# Fitting a minibinder to phenylalanine 4-monooxygenase

A tryptophan stands out at this site on phenylalanine 4-monooxygenase from a Flavobacteriales bacterium, offering a broad aromatic face on a surface that mixes oily and charged residues. The binder is a 74-residue miniprotein with three helices and a short tail. Nothing here comes from an experiment: the structures and all effects on binding are computed predictions.

Target sequence: MVQDMSKYTEEDLEIWNYLFDNQYHNIQGKVCWEYLDCVQQLSSALNPHEIPNFNKLNALLHLKTGWSIHIVPGLIEPDEFFNHLKNRRFCSSTWLRSKDKLHYIQEPDMFHDIFGHIPLFANQDYADFAQKIGEMAHHWKHDEDKIAQIQRLYWFTIEFGVIRRKGELKSYGAGIISSIEEVDKVHNQIGEFREYDTIEILNRPFNIDTVQPTYYVIDSFSDLYESLNQVELIFSNAA

Starting binder sequence: MVEKFEELFKKLKEKVKKKDFKELKELFDEFDEVVKNGIESLKGEGLTEAEIKRINSLKEHFPMYRYIFFRAER

A model of the two together, with the target as the first chain:
């Protein structure tokens, strides 16, 4: 599937410009410095003045970490999604939300996927963690219980993760970074903030409420990767 | 009740298999309504432990499709 840049309208550009400028200013002091540094590294292809061209963005991302964006047109099976992560590809939409949904959207769009997810894939420690998640999901793909546990790991890290920096809580999860409500909630310390615990996460079911009630806090991305070794031991002993 | 959740999940899997993304938003909205109405109906119901476990599993897995794996087309 190919991104057709001629399909984007003037309204799409206005929506991208607004979402990017508004959220980029809103996240200052609220997200981890690694995210902000990665956005700056990608700024020639990821900026408010143009709809991101995935070919240009992939050229930069590949040089940084060997990662790329993979275009998906609709719903993707979990095993296919995680197989792309295993192969250093993040699956993304090419559409933007409509103007009437600027402040609220239920399904991920290109702003969620590119603004929320892509910058941290320029960070090698984070990217290695995401790849390891995909590798584990591929290895255990026939074990429904273990796949559910890997999905919980994905949820509480890549999507809704929080990191401590100099005693302050900063967001790194894409679902937080791309949402005004979520990033402000974390910044204002509204909710339950628990120390990252592998066994707790593996046993905490996904919350179907619209607002995340519990966040897990890490101290470094390298510690996050190392926690997956504990998951591997747990899974191997249960087998 | 479990049957309705299973029916919706089967429809979701069929649409993914056929790459038929039309009406996926409607299917997600229908699932949300069944969860809302099902929770109210389940209060005081004599569900088995296996039925409760299956309902809780579906309530976790179905939303993952919407929030993580769904990439709607314009």
């Amino acid at each position: 599937m190919v991104q057709d840049m001629s399909k984007y309208t003037e309204e799409d550009l206005e929506i991208w410009n607004y979402l990017f400028d508004n959220q980029y200013h809103n996240i200052q002091g609220k997200v981890c410095w690694e995210y902000l540094d990665c956005v700056q590294q990608l700024s020639s292809a990821l900026n408010p003045h143009e709809i991101p061209n995935f070919n240009k963005l992939n050229a930069l991302l590949h040089l940084k970490t060997g990662w790329s964006i993979h275009i998906v047109p609709g719903l993707i099976e979990p095993d296919e999604f995680f197989n792309h992560l295993k192969n250093r590809r993040f699956c993304s939409s090419t559409w933007l939300r409509s103007k009437d949904k600027l402040h609220y959207i239920q399904e991920p769009d290109m702003f969620h996927d590119i603004f929320g997810h892509i910058p941290l894939f320029a960070n090698q420690d984070y990217a290695d963690f995401a790849q390891k998640i995909g590798e584990m999901a591929h290895h255990w793909k026939h074990d429904e219980d273990k796949i559910a546990q890997i999905q919980r790991l994905y949820w509480f890290t890549i999507e809704f993760g929080v990191i401590r920096r100099k005693g302050e809580l900063k967001s790194y999860g894409a679902g937080i970074i791309s949402s005004i409500e979520e990033v402000d909630k974390v910044h204002n310390q509204i909710g339950e903030f628990r120390e990252y615990d592998t066994i707790e996460i593996l046993n905490r079911p996904f919350n179907i409420d619209t607002v995340q009630p519990t966040y897990y806090v890490i101290d470094s991305f390298s510690d996050l990767y190392e926690s997956l070794n504990q998951v591997e031991l747990i899974f191997s002993n249960a087998a | 009740m479990v049957e309705k959740f299973e029916e919706l999940f089967k429809k979701l899997k069929e649409k993914v298999k056929k790459k038929d993304f039309k009406e996926l938003k409607e299917l997600f909205d229908e699932f949300d309504e069944v969860v809302k109405n099902g929770i109210e109906s389940l209060k005081g119901e004599g569900l088995t432990e296996a039925e409760i476990k299956r309902i809780n599993s579906l309530k976790e897995h179905f939303p993952m499709y919407r929030y993580i794996f769904f990439r709607a087309e314009r």

Each variant is made from, and compared with, the best design so far, called the incumbent. Mutations always refer to the binder.

## The polar edges

Does H61L reduce binding to the target? No, predicted binding holds about level, and the starting design remains the incumbent. The binder's H61, on helix 3, only grazes the target's A148 and Q151, so there may be little to lose. The leucine cannot be placed reliably.

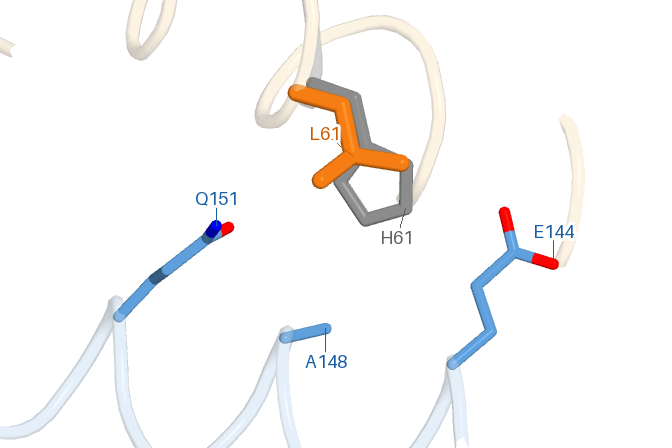
H61L near the target's E144, A148 and Q151, with the old side chain in gray, the new one in orange and target residues in blue. Dashes in these pictures mark polar contacts in a single prediction; the description keeps to bonds found in a majority of the models.

Up, down, or flat: binding after K13T? Down, by prediction. On helix 1, the binder's K13 forms a salt bridge with the target's E77. A short, neutral threonine cannot do that, though without a trustworthy structure for the variant, the explanation is tentative.

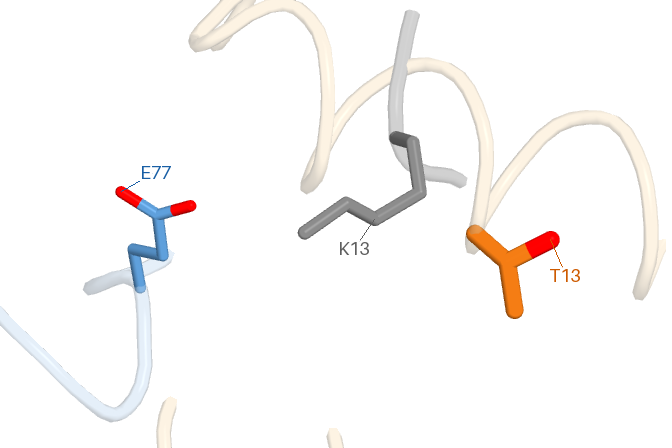
K13T beside the target's E77.

## The end of helix 3 and the tail

What is the expected binding outcome of F70E? Probably diminished binding. The binder's F70 rests against the target's L75 and E107. The new arrangement is uncertain, but glutamate would plausibly suit neither an oily leucine nor another negative charge.

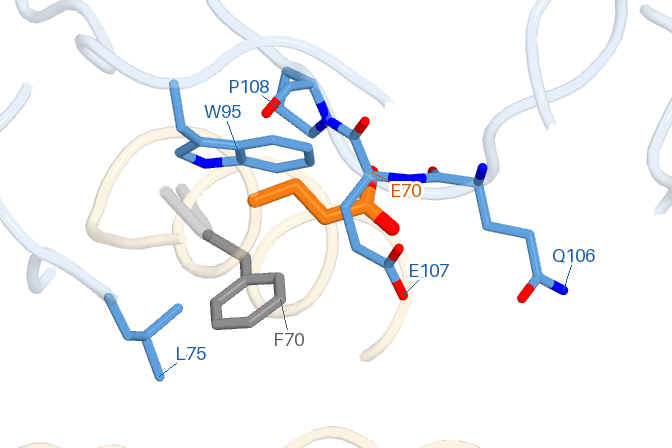
F70E laid onto the earlier design's pose, with the target's L75, W95 and E107.

Does F69M/R71F/E73G/R74K damage binding? It does; predicted binding suffers. The binder's F69 sits on a hydrophobic patch formed by the target's I76, P78, F81 and F82. Binder residues R71 and R74 form salt bridges with the target's D113 and D12 respectively, while the binder's E73 hardly engages. Losing the ring at 69 or the charge at 71 could matter, but the mutations come together and yield no dependable structure.

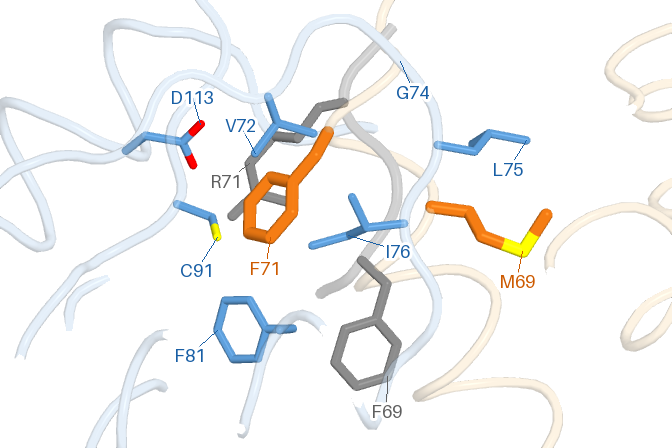
R71F and F69M among the target's G74, I76, F81 and D113.

If D32E/K59E/F69D/A72T were made, would it lose grip on the target? Yes, its modelled grip would loosen. The binder's D32 and K59 have no lasting target contact, while its A72 lies against the target's W95 and hydrogen-bonds to it through the backbone. Putting a charged aspartate on the hydrophobic patch at binder position 69 is the natural suspect, although this variant neither isolates that mutation nor settles into a clear pose.

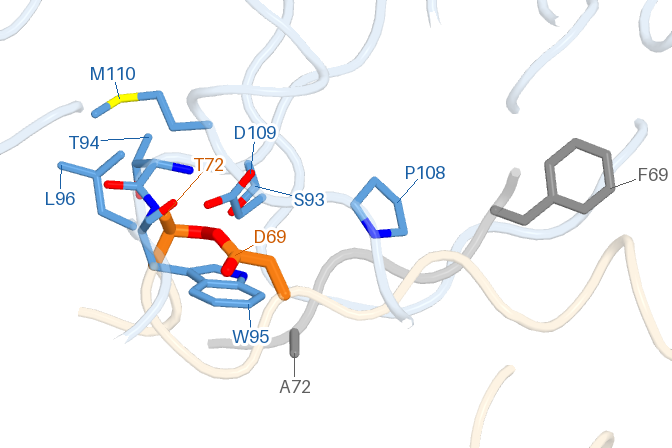
F69D and A72T laid onto the earlier design's pose, with the target's S93, W95 and P108.

A basic question: what does F70L do to affinity? It reduces the predicted affinity. Leucine keeps the position hydrophobic, though where it lands is unclear. Since glutamate also falls short here, the target's L75 and E107 may favor the size or flat face of phenylalanine.

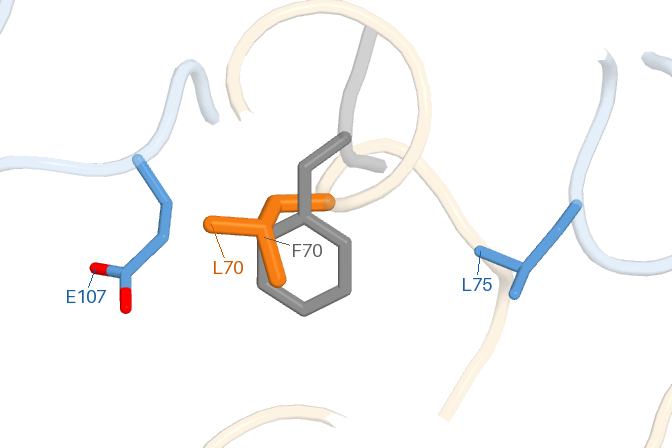
F70L with the target's L75 and E107.

## Around the target's W155 and I208

Does P63Y reduce binding? No, it greatly increases predicted binding, and this variant becomes the incumbent. The binder's P63 touches only the target's I208, whereas tyrosine spreads across W155, F206, N207 and I208. The ring probably covers surface that proline cannot reach, and removing a proline may also steady helix 3. Elsewhere, the binder's V35 and I39 meet the target's D209. The binder's K13 gives up its bridge to the target's E77, so that pairing appears dispensable here.

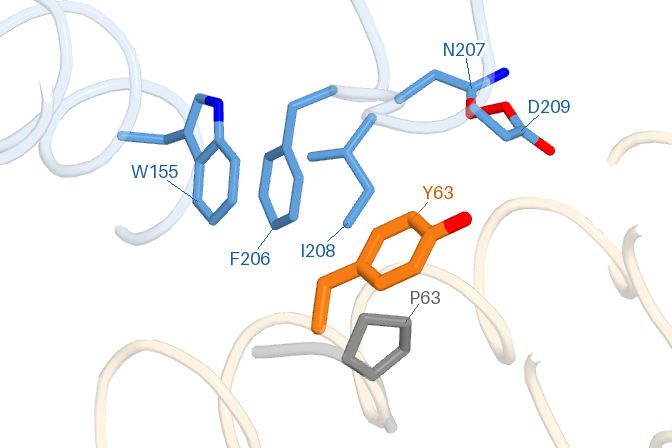
P63Y with the target's W155, F206, N207 and I208.

Is binding up, down, or flat after Y63A/Y67Q/A72V/E73K? Far down, in the prediction. Alanine removes the newly gained ring, and glutamine replaces another that lies against the target's Q106, W155 and I208. The tail mutations alter residues touching the target's G74 and W95. Lost aromatic packing is a reasonable guess, but no reliable pose emerges to support it.

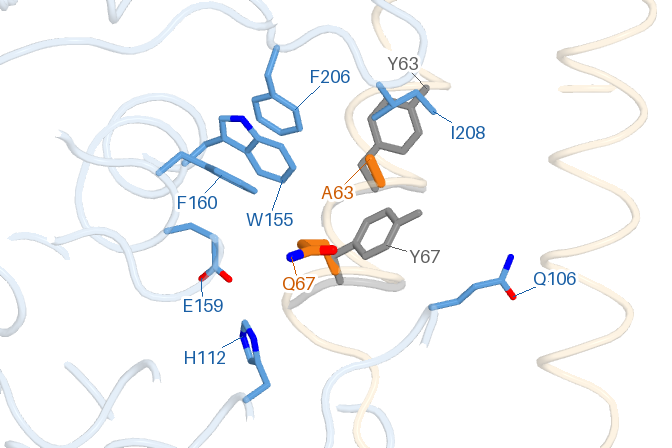
Y67Q and Y63A with the target's Q106, W155, F206 and I208.

## Along the target's G74 loop

What should we expect of F21A? Probably diminished binding. On helix 2, the binder's F21 covers the target's G74 and L75, and alanine keeps no persistent contact. The binder's L24 now meets that target leucine, apparently without making up for the ring.

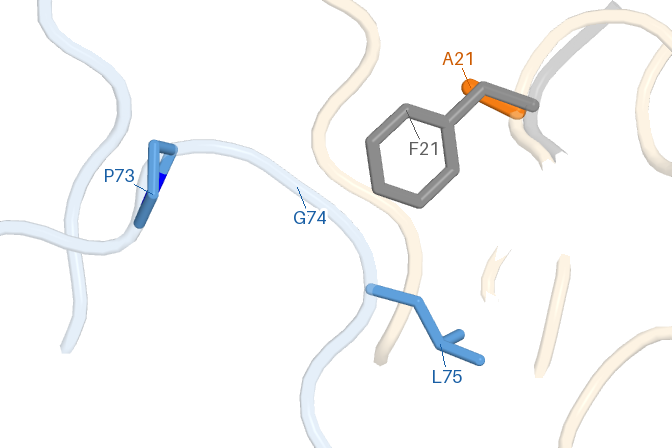
F21A beside the target's P73, G74 and L75.

Does R71A damage binding? It does; computed binding suffers. The binder's R71 runs past the target's V72, G74, S93 and P108, hydrogen-bonds to the backbone of C91 and forms a salt bridge with D113. Alanine merely brushes the target's S93 and P108. This pocket seems to call for a long side chain with a positive tip.

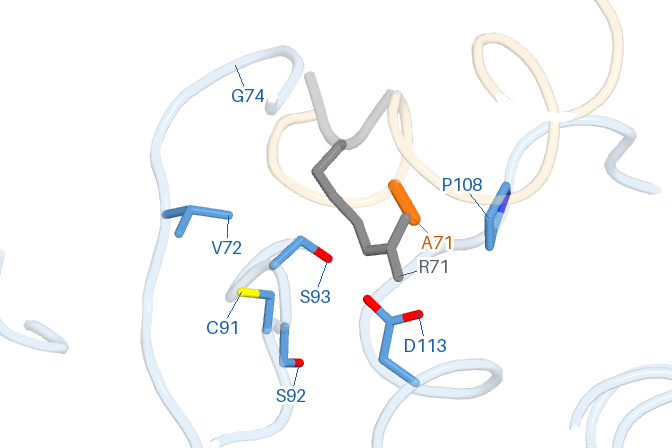
R71A among the target's C91, S93, P108 and D113.

## The target's R152 and the hydrophobic patch

Would an E60T variant lose its grip? No, its predicted grip tightens, making it the incumbent. The binder's E60 forms a salt bridge with the target's R152 and contacts P205 and F206. Threonine hydrogen-bonds to the same arginine and nestles against the target's A148 and F206, while the binder's R54 gains salt bridges to the target's E144 and D145. The shorter side chain may let helix 3 settle more favorably, outweighing the lost charge pair.

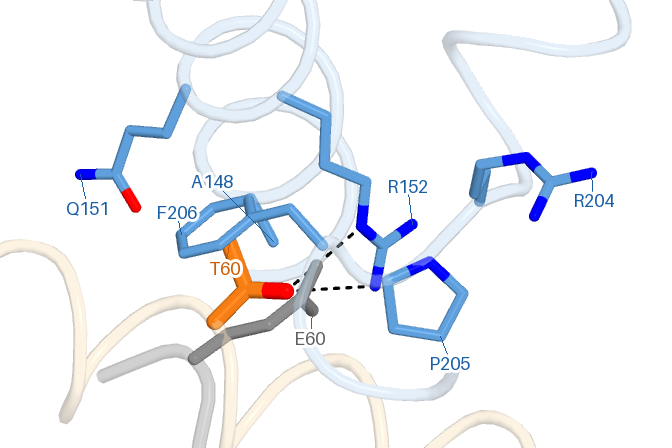
E60T with the target's A148, R152, P205 and F206.

What, simply put, does F69Y do to affinity? It lowers the modelled affinity. The binder's F69 occupies the hydrophobic patch and shares a backbone hydrogen bond with the target's I76. Tyrosine loses both and rests on the target's L75 instead, perhaps because its hydroxyl is hard to accommodate among oily neighbors.

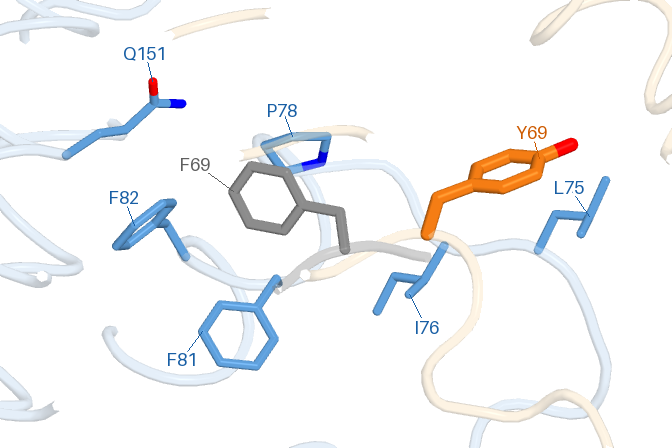
F69Y with the target's L75, I76, P78, F81 and F82.

Does K15A/L24S/S57T/M64F reduce binding? No, predicted binding increases, and all four mutations pass into the new incumbent. The binder's M64 lies on the target's Q151, Y154 and F206; phenylalanine leaves F206 and adds P78, F81 and F82. The binder's T57 keeps serine's hydrogen bond to the target's D145 and adds packing on A148. Binder position 15 stays off the interface, and 24 remains marginal. The new ring is an appealing explanation, but this variant cannot assign the credit.

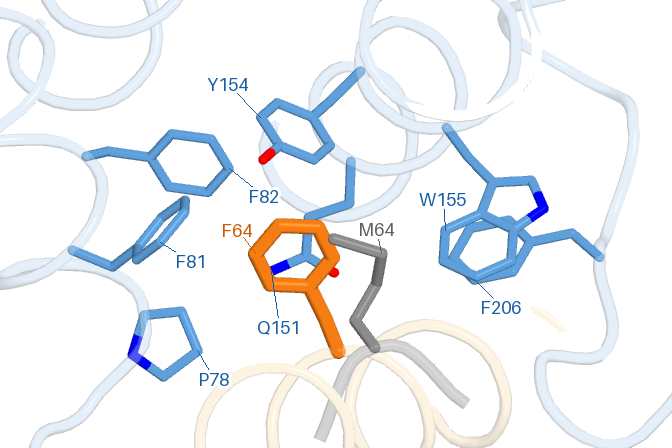
M64F among the target's P78, F81, F82, Q151 and Y154.

## The contact face of helix 3

Up, down, or flat: binding after K53N/Y63H/F64M/R66F? Down, as computed. At binder position 64, methionine loses the target's P78 and F81, and at 66, phenylalanine gives up a salt bridge to the target's D209. Histidine at 63 retains tyrosine's partners, and position 53 has little contact to lose. The changes at 64 and 66 therefore look the likelier causes, though neither is tested alone.

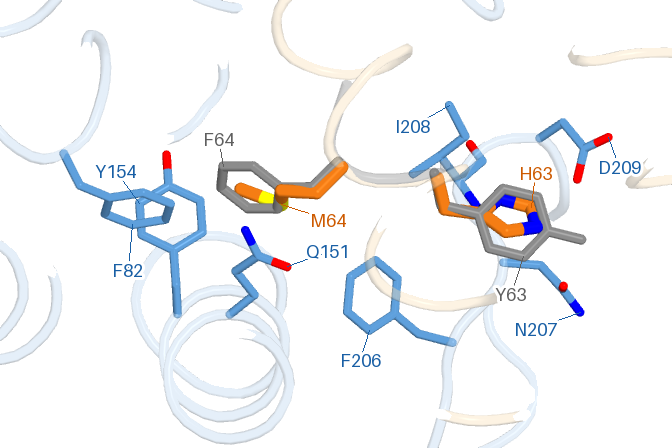
F64M and Y63H with the target's F82, Y154, N207 and I208.

What is the expected outcome of I68L? Probably unchanged binding, so the incumbent keeps isoleucine. Both side chains sit against the target's I76, P78 and F81, suggesting that hydrophobic bulk matters more here than the position of the branch.

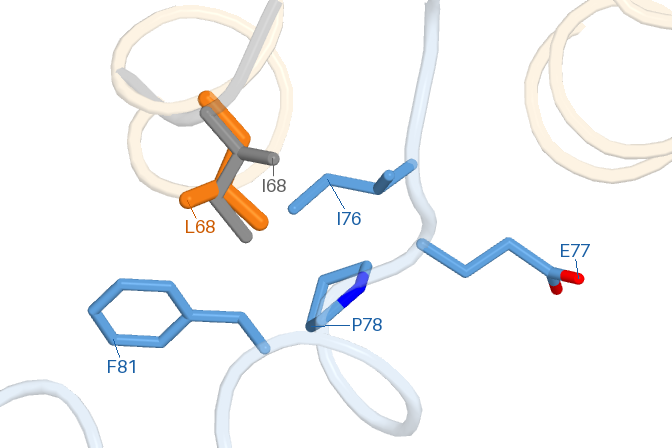
I68L beside the target's I76, P78 and F81.

Does T60E damage binding? It does; predicted binding suffers badly. Glutamate regains its salt bridge with the target's R152, but it no longer touches A148, the binder shifts, and the binder's T57 loses its hydrogen bond to the target's D145. Together with E60T, this suggests that a compact fit is worth more at this position than complementary charge.

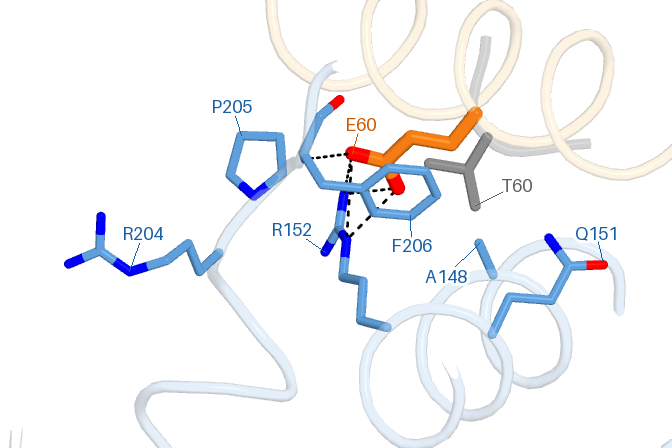
T60E with the target's A148, R152, P205 and F206.

If K53Q were made, would it lose grip? No, its predicted grip stays about the same, and the incumbent stands. The binder's K53 only skims the target's D145, and glutamine finds no regular partner, as befits a peripheral position.

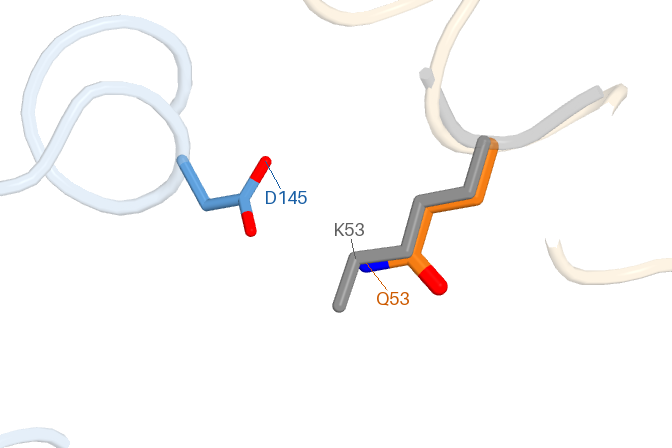
K53Q near the target's D145.

Forgive the plain question, but what does T57Y/H61Y/Y63R/R66F do to affinity? It sharply reduces the predicted affinity. Bulky tyrosines replace the binder's T57 and H61, which hydrogen-bond to the target's D145 and the backbone of E144 respectively. The other mutations remove the ring and the salt bridge that engage the target's loop from F206 to D209. Crowding and lost contacts could both contribute, but the structure is too uncertain to say.

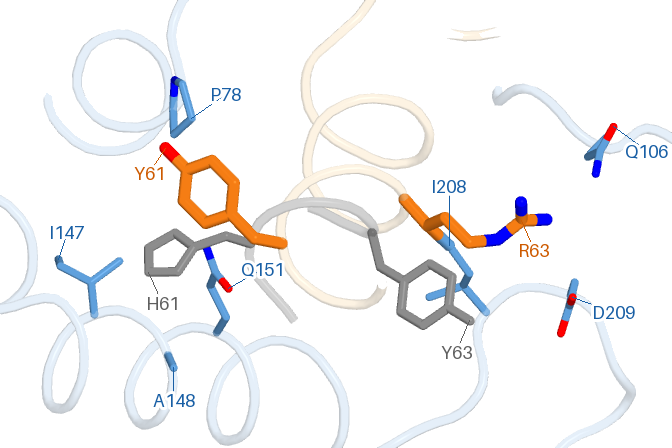
Y63R and H61Y with the target's I147, Q151, I208 and D209.

## The whole interface

The best design overall carries K15A/L24S/S57T/E60T/P63Y/M64F. It is predicted to bind far better than the start, and its interface is modelled with confidence.

Final binder sequence: MVEKFEELFKKLKEAVKKKDFKESKELFDEFDEVVKNGIESLKGEGLTEAEIKRINTLKTHFYFYRYIFFRAER

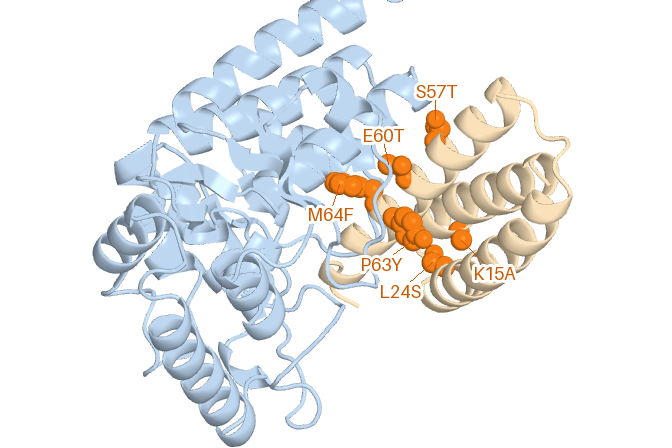
The final complex, with the target in pale blue, the binder in pale orange and side chains that differ from the start as orange spheres.

The predictions favor an interface carried by helix 3 and rich in aromatic rings. Tyrosine at binder position 63, lying along the target's F206, N207 and I208, gives the clearest single gain, and the binder's Y67 covers the target's W155 in the final structure. The target's patch around P78 and F81 takes phenylalanine at binder position 64, whose benefit is seen only alongside other mutations, and either isoleucine or leucine at 68. Phenylalanine is also preferred at binder positions 21 and 69, which both end up on the target's L75, and at 70, against the target's E107 and P108.

Among polar residues, the predictions favor a compact threonine at binder position 60 beside the target's R152, and a long, positive arginine at 71 reaching the target's D113. The binder's T57 and R66 appear to suit the target's D145 and D209, on less direct evidence, while positions 53 and 61 each tolerate the single mutation tried. The changes to avoid, by these predictions, are trimming the contact rings, adding polarity at 69 or 70, removing the arginine at 71, and choosing glutamate at 60 for the sake of a salt bridge.